Client: The target is the MIB/HERC2 domain of mouse E3 ubiquitin-protein ligase MIB1.

Target sequence: NNRVMVEGVGARVVRGPDWKWGKQDGGEGHVGTVRSFESPEEVVVVWDNGTAANYRCSGAYDLRILDSA

Starting nanobody: QVQLVESGGGLVQPGGSLRLSCAASGFTFSKYFMNWVRQPPGKGLEWVSAIGRKRGNTYYADSVEGRFTIIRDNDKKMVYLQMTSLKTEDTAVYYCARVGGPSSGDGGGLLEPEGQGTQVTVSS

The predicted pose of the binder on its target:
């Protein structure tokens, strides 16, 4: 399921099932915004109360779409 | 062992310019996203800018886009923030931060700053 690629830039995301990046997001349930795609496999997210970094969106799923906005 | 040392802050008038520097050591610099964040007086941390590993891979908060430029020099292990058209709202302590991920293989990266920061004060 690669919904992050489908939703694209501007998508609101939370940590996903393959997350292994500690508290880079601020902890479980914290929200970020997709700012760009570095490749078909990696996206850049800016976390609402954190920093920006890249995450996997293909082969492994570091993120999932926030369903109840 | 990991060190991030910020410098280049100062007192400047609105409309002025400053260039901040961040000297990094103790890690494989080229494998990490680098960020600038700032803490305005009495407020929490606010994301400012980021630069990824690839050329042209730069990102900015809406409030600074068009005015600030982030630059990295992997040979010197430096990150810079070139600030122009400074406003009183840019007054803050500025910190650089590293964030690990798929390329570093490291889940590291912290919400909290690792360095002491550099003060930027924009005041008439």
């Amino acid at each position: 399921n690669n919904r992050v690629m489908v939703e694209g830039v501007g998508a609101r995301v939370v940590r996903g099932p393959d997350w292994k990046w500690g508290k880079q997001d601020g902890g479980e349930g914290h929200v970020g915004t997709v700012r760009s795609f570095e490749s078909p496999e990696e996206v850049v997210v800016v976390w609402d109360n954190g920093t920006a970094a890249n995450y996997r969106c293909s082969g492994a799923y570091d993120l999932r779409i926030l369903d109840s906005a | 062992q990991v060190q991030l040392v910020e410098s280049g802050g100062g007192l400047v008038q609105p409309g002025g310019s400053l260039r901040l520097s961040c000297a990094a050591s103790g890690f494989t610099f080229s494998k990490y996203f680098m960020n600038w964040v700032r803490q305005p007086p009495g407020k929490g941390l606010e994301w400012v800018s980021a630069i990824g590993r690839k050329r042209g891979n730069t990102y900015y908060a809406d409030s600074v886009e068009g005015r600030f430029t982030i630059i990295r020099d992997n040979d010197k292990k430096m990150v810079y923030l070139q600030m122009t058209s400074l406003k009183t709202e840019d007054t803050a302590v500025y910190y650089c931060a590293r964030v690990g991920g798929p390329s570093s293989g490291d889940g590291g990266g912290l919400l909290e700053p690792e360095g002491q920061g550099t003060q930027v004060t924009v005041s008439s």

Consultant: All structures and binding effects here are computed rather than measured, so they may be mistaken.

Client: Numbering each chain sequentially, how does F33W in the binder's CDR1 alter the interaction?

Consultant: The predicted interaction is essentially unaltered, so Phe33 stays. Phenylalanine rests against target strand residues Glu38, Val44, Ala52, Ala53 and Asn54. Tryptophan covers all but Ala52 and hydrogen-bonds to Asn54, while binder Arg53 loses its salt bridges. Either aromatic ring seems to fit.

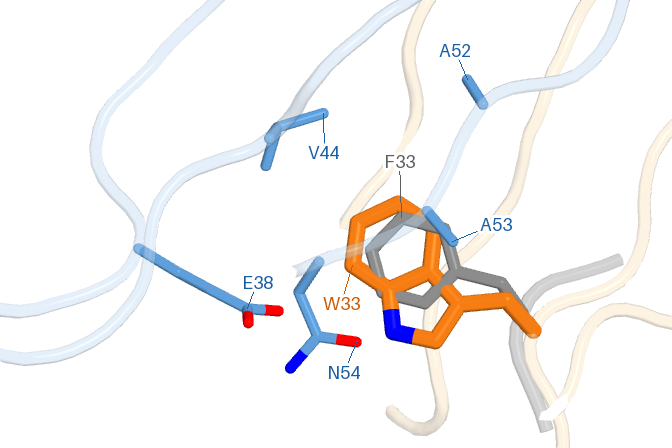
F33W, with the old side chain gray, the new one orange, and target Glu38, Val44, Ala52, Ala53 and Asn54 blue. Each close-up shows one of several predicted models, with close polar atoms joined by dashes; the text follows the consensus of the predictions, so the two can differ.

Client: Which way does affinity move with L110G/L111A, in CDR3?

Consultant: Upward, as modelled, and both edits carry forward. Binder Leu110 has no stable partner, while Leu111 meets target Gln24 and Gly26. Their small replacements only graze the area around target Gln24 and Thr51, but the binder's Gly107 backbone gains a hydrogen bond to Gln24. The loop may settle more easily, though this variant cannot separate the edits.

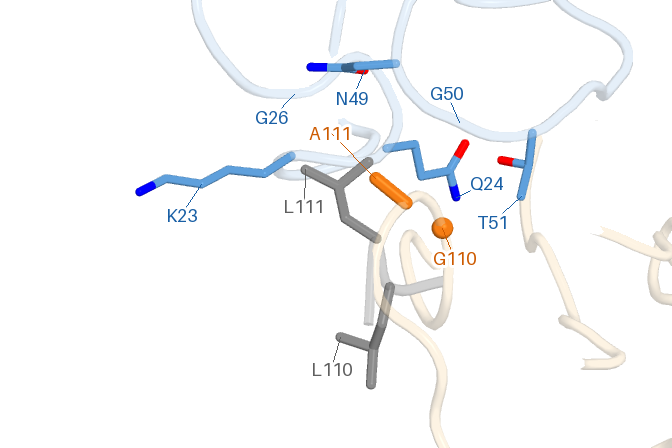
L110G/L111A with target Lys23, Gln24, Gly26, Asn49, Gly50 and Thr51.

Client: Does A111E promote or disrupt association?

Consultant: Association is predicted to suffer, so Ala111 stays. Alanine brushes target Lys23, Gln24 and Asn49 through Thr51, whereas glutamate finds no lasting contact, and binder Asn35 and Val99 lose touch with target Thr51. An unpaired charge probably prefers water to this surface.

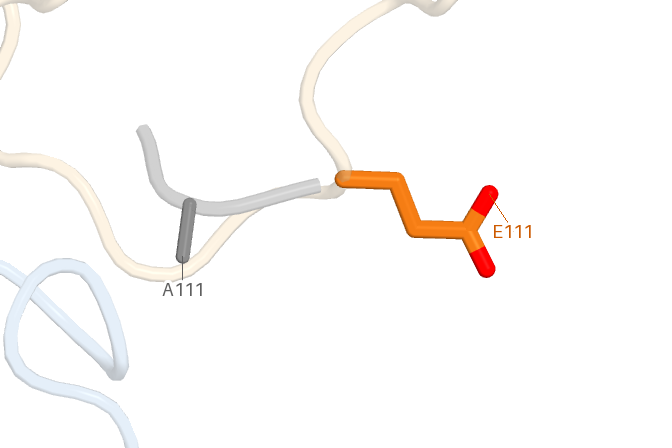
A111E, with the old binder laid onto the new pose.

Client: Is A111L an improvement over the best design so far?

Consultant: No, its predicted binding is on par, and alanine remains. Leucine trades alanine's glancing contacts for packing against target Gly26 and Asn49. Since restoring it costs little here, L110G probably supplies most of the earlier gain.

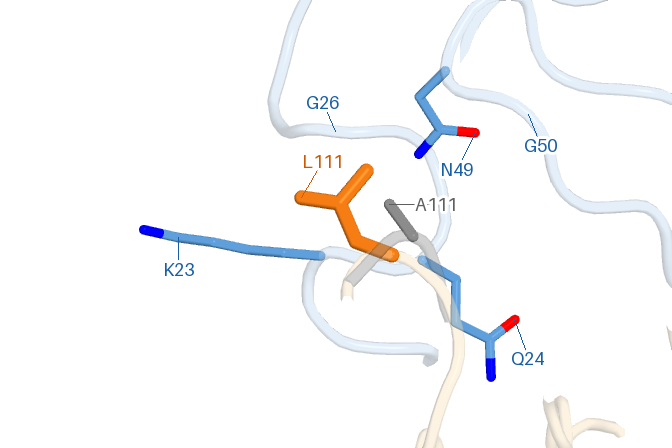
A111L with target Lys23, Gln24, Gly26, Asn49 and Gly50.

Client: What does S103D, also in CDR3, do to the interaction?

Consultant: It leaves the computed interaction about the same and is not kept. Serine has no regular contact with the target, and aspartate lies near the like-charged target Glu42. Binder Arg53 gains a salt bridge to that glutamate, possibly offsetting the repulsion.

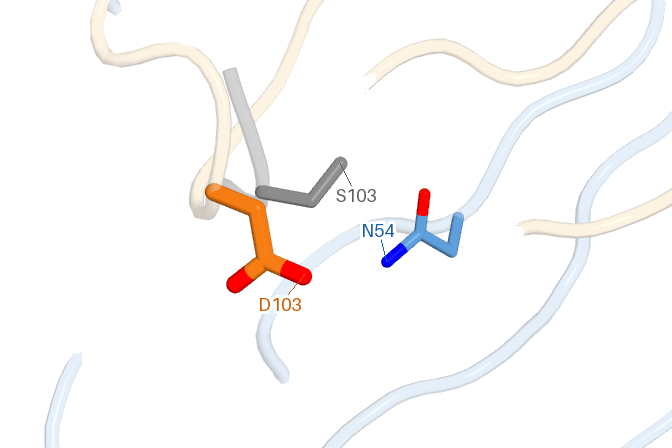
S103D with target Asn54.

Client: Where does affinity go with G101E?

Consultant: Downward, by prediction. Binder Gly101 skims target Trp21 and Gln24. Glutamate reaches target Asn54 but brings its charge near Glu42, and the backbones of binder Gly107 and Gly108 lose their hydrogen bonds to target Gln24. Repulsion and a reshaped loop could both contribute, and glycine stays.

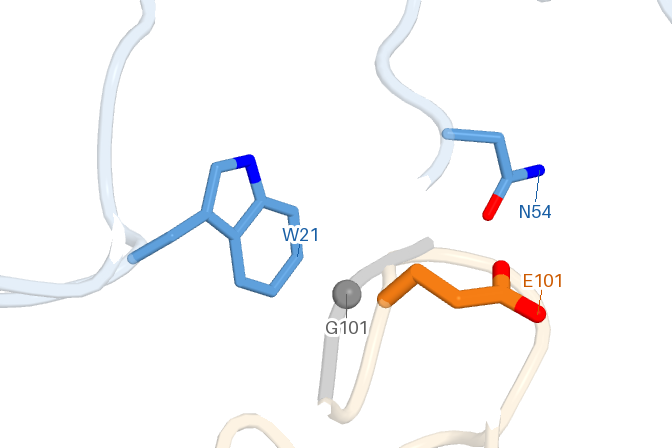
G101E with target Trp21 and Asn54.

Client: Does G109Y help or hinder association?

Consultant: It is expected to hinder it, so Gly109 remains. Glycine only brushes target Gln24. Tyrosine bonds to that residue through its backbone, but binder Gly107 and Gly108 stop doing so. The ring finds no packing partner and may simply disturb the loop.

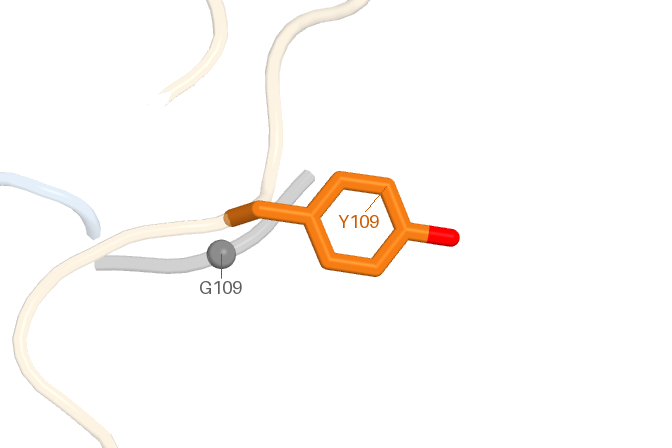
G109Y in close-up.

Client: Does F33H/N35Q improve on the best design so far?

Consultant: No, it is a large predicted step backward, and neither edit is kept. Binder Phe33 covers the patch around target Val44, while nearby Asn35 sits against target Thr51 and hydrogen-bonds to the Ala52 backbone. The variant cannot be placed reliably, so its contacts are unknown. A more polar ring or a longer amide could spoil the fit, but neither can be singled out.

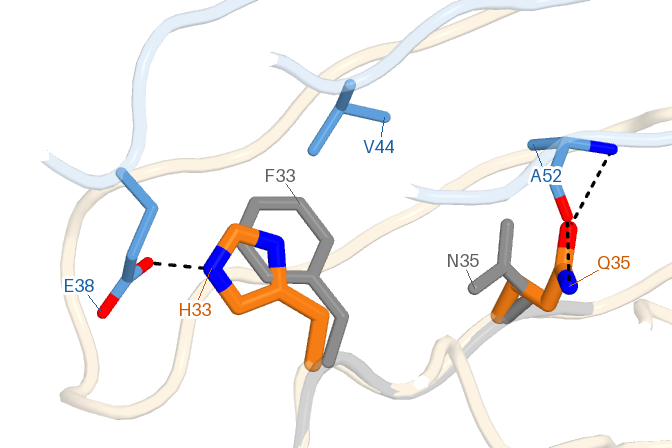
F33H/N35Q with target Glu38, Val44 and Ala52, the old binder laid onto the new pose.

Client: How does G101Y change the interaction?

Consultant: The modelled interaction is greatly diminished, and Gly101 stays. Glycine lies lightly against target Trp21 and Gln24, but with tyrosine no trustworthy arrangement emerges. Together with the glutamate result, this suggests the position needs glycine's small size or backbone freedom.

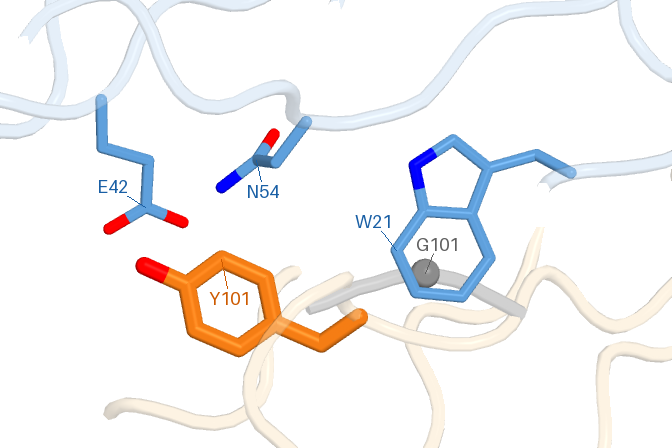
G101Y with target Trp21, Glu42 and Asn54.

Client: In which direction does S103G take affinity?

Consultant: Predicted affinity falls, so the edit is dropped. Neither serine nor glycine holds onto the target, so direct contacts do not explain it. Added flexibility may matter, as binder Val99 loses its packing against target Thr51.

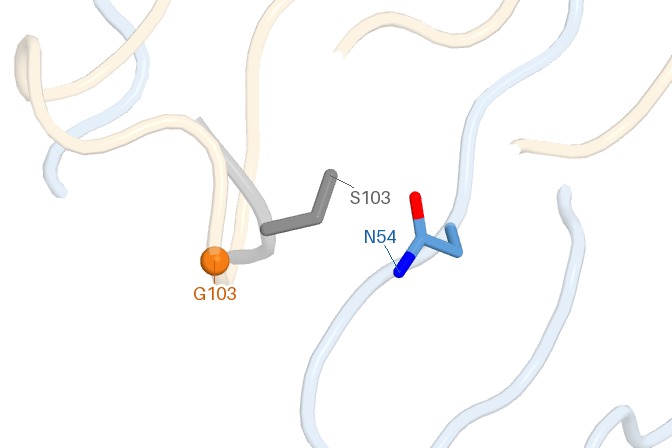
S103G with target Asn54.

Client: Is association promoted or disrupted by P102L?

Consultant: Disrupted, according to the prediction, so proline stays. Binder Pro102 lies against target Trp21 and Arg56. Leucine keeps Arg56 and adds target Glu42 and Asn54, with backbone hydrogen bonding to the latter, but leaves Trp21. Binder Gly100 and Gly107 also release target Gln24. These losses apparently outweigh the gains.

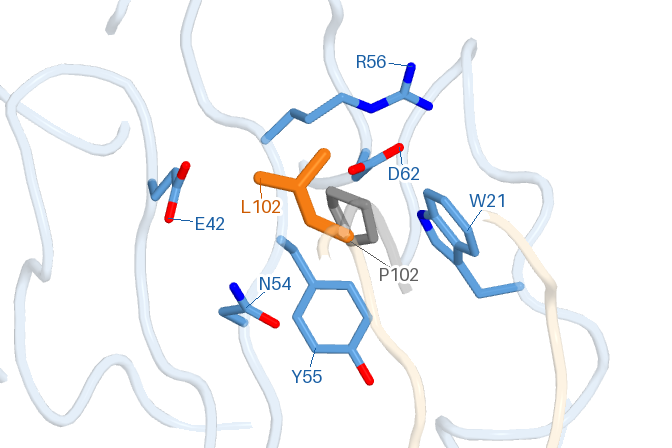
P102L with target Trp21, Glu42, Asn54, Tyr55 and Arg56.

Client: Is P102W an advance on the best design so far?

Consultant: No, it is computed to be level, and is not adopted. Tryptophan keeps proline's partners, target Trp21 and Arg56, reaches Tyr55, and hydrogen-bonds to Glu42 and the Asn54 backbone. Losses elsewhere, including binder Gly100's bond to target Gln24, may cancel the benefit.

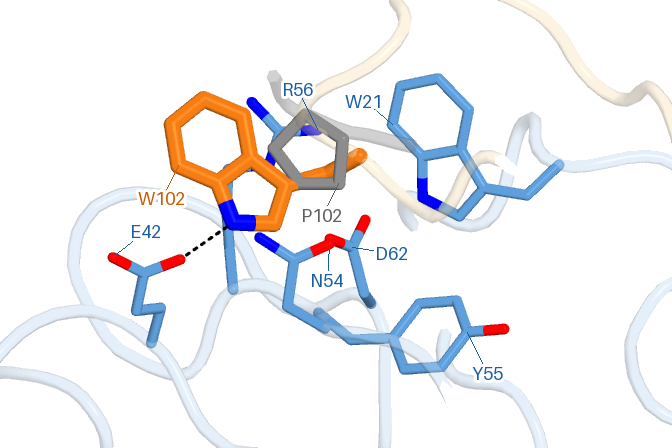
P102W with target Trp21, Glu42, Asn54, Tyr55 and Arg56.

Client: What effect does P102F have on the interaction?

Consultant: The predicted interaction is much the same, so Pro102 remains. Phenylalanine also holds target Trp21 and Arg56 while spreading over Glu42, Asn54 and Tyr55. Proline and both aromatics touch Trp21 and leucine does not, which suggests this contact matters more than a wider footprint.

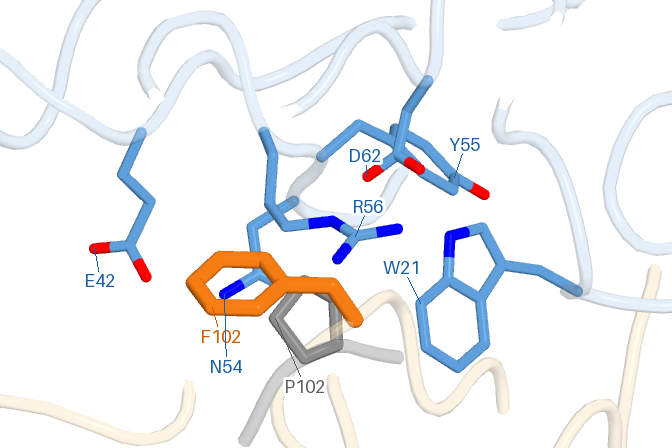
P102F with target Trp21, Glu42, Asn54, Tyr55 and Arg56.

Client: How does affinity shift with R53S, in CDR2?

Consultant: It is predicted to rise, and Ser53 carries forward. Binder Arg53 pairs with target Glu38 and Glu42 at the start, but has no stable partner in the design being edited. Serine has none either, yet binder Lys54 now forms a salt bridge with target Glu42, and Pro102 meets target Asn54. Removing a long side chain may let others settle.

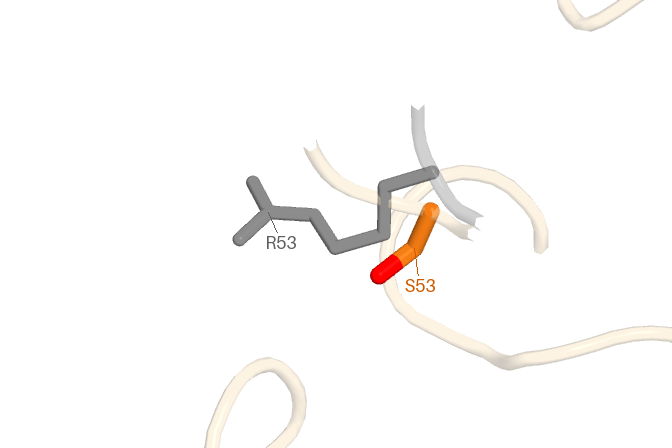
R53S in close-up.

Client: Does F33L/G110L help or hinder association?

Consultant: Modelled association is severely disrupted, and both edits are dropped. Binder Leu33 keeps target Ala53 and Asn54 but lacks phenylalanine's reach to Glu38 and Val44. Binder Leu110 leans on target Lys23, whereas glycine grazes Gln24 and Thr51, and binder Gly107 loses its bond to target Gln24. Either edit, or both, could be responsible.

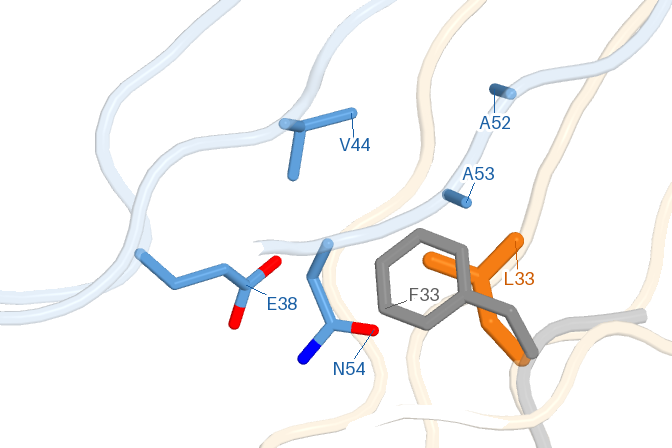
F33L with target Glu38, Val44, Ala52, Ala53 and Asn54.

Client: With Ser53 in the binder, is S103D an improvement over the best design so far?

Consultant: Yes, a predicted improvement, and it is kept. Serine brushes target Asn54, while aspartate has no lasting contact, and binder Arg55 gains packing against target Glu38. This time the aspartate avoids a close approach to target Glu42. That may account for the different outcome, though the contacts do not clearly explain the gain.

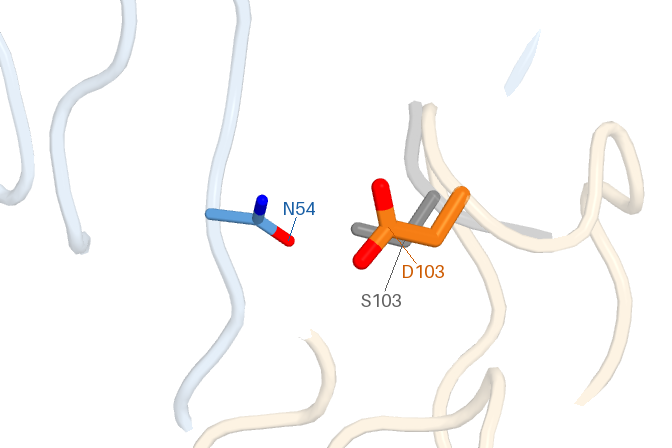
S103D with target Asn54.

Client: How does G110P alter the interaction?

Consultant: The computed interaction is diminished, so Gly110 stays. Glycine lightly touches target Thr51, and proline holds nothing. Despite new contacts elsewhere, binder Gly107 and Gly108 lose their backbone bonds to target Gln24. Proline's constrained backbone probably reshapes the loop.

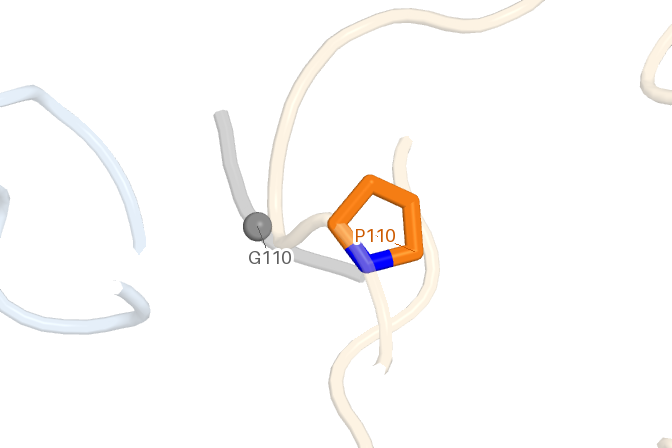
G110P, with the old binder laid onto the new pose.

Client: Which way does A111L move affinity in the current design?

Consultant: Downward, in the prediction, so Ala111 remains. Alanine now nestles against target Gly50, while leucine only skims Lys23 and Gly26. The same edit is neutral earlier, perhaps because alanine has no firm contact to lose there.

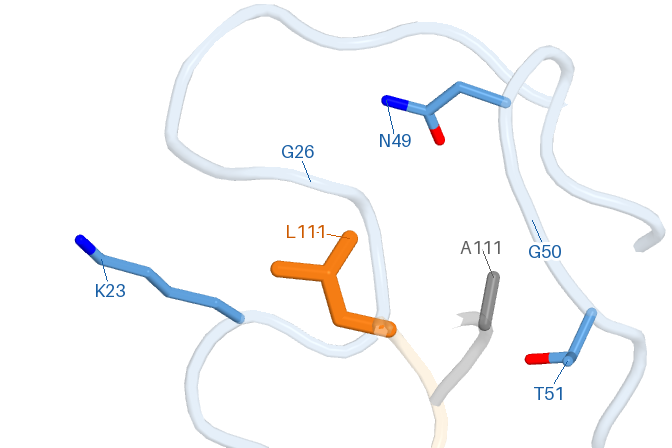
A111L with target Lys23, Gly26, Asn49, Gly50 and Thr51.

Client: Which design is best overall?

Consultant: The one carrying R53S/S103D/L110G/L111A, predicted to bind far better than the start, with a confidently modelled interface.

Its sequence: QVQLVESGGGLVQPGGSLRLSCAASGFTFSKYFMNWVRQPPGKGLEWVSAIGSKRGNTYYADSVEGRFTIIRDNDKKMVYLQMTSLKTEDTAVYYCARVGGPDSGDGGGGAEPEGQGTQVTVSS

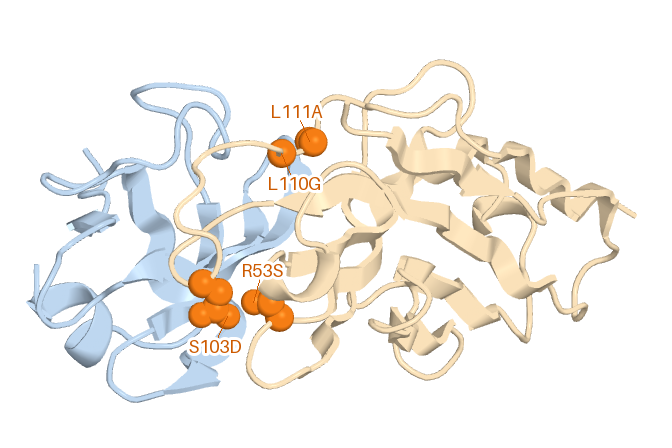
The final complex, with the target pale blue, the binder pale orange and side chains that differ from the start as orange spheres.

Client: What does this target want from a binder?

Consultant: The predictions favor an aromatic ring at binder position 33, over target Val44, Ala53 and Asn54. Beside it, binder Asn35 bonds to the target's Ala52 backbone, while binder Trp47 and Tyr59 cover the strands and binder Asp62 and Glu65 pair with target Arg35. Those supporting roles rest on modelled contacts, since no variant isolates them.

In CDR3, they favor backbone hydrogen bonds from Gly100, Gly107 and Gly108 to target Gln24, with glycine at binder positions 101, 109 and 110 and alanine at 111. Position 102 suits proline or an aromatic that reaches target Trp21. Serine is preferred to arginine at binder position 53, and with it aspartate at 103, both apparently acting indirectly.

They disfavor bulk or rigidity at the loop's tested glycines, glutamate at 101 or 111, leucine at 102 and glycine at 103. Extra contacts alone do not raise predicted affinity, and an edit that is neutral in one design can matter in another.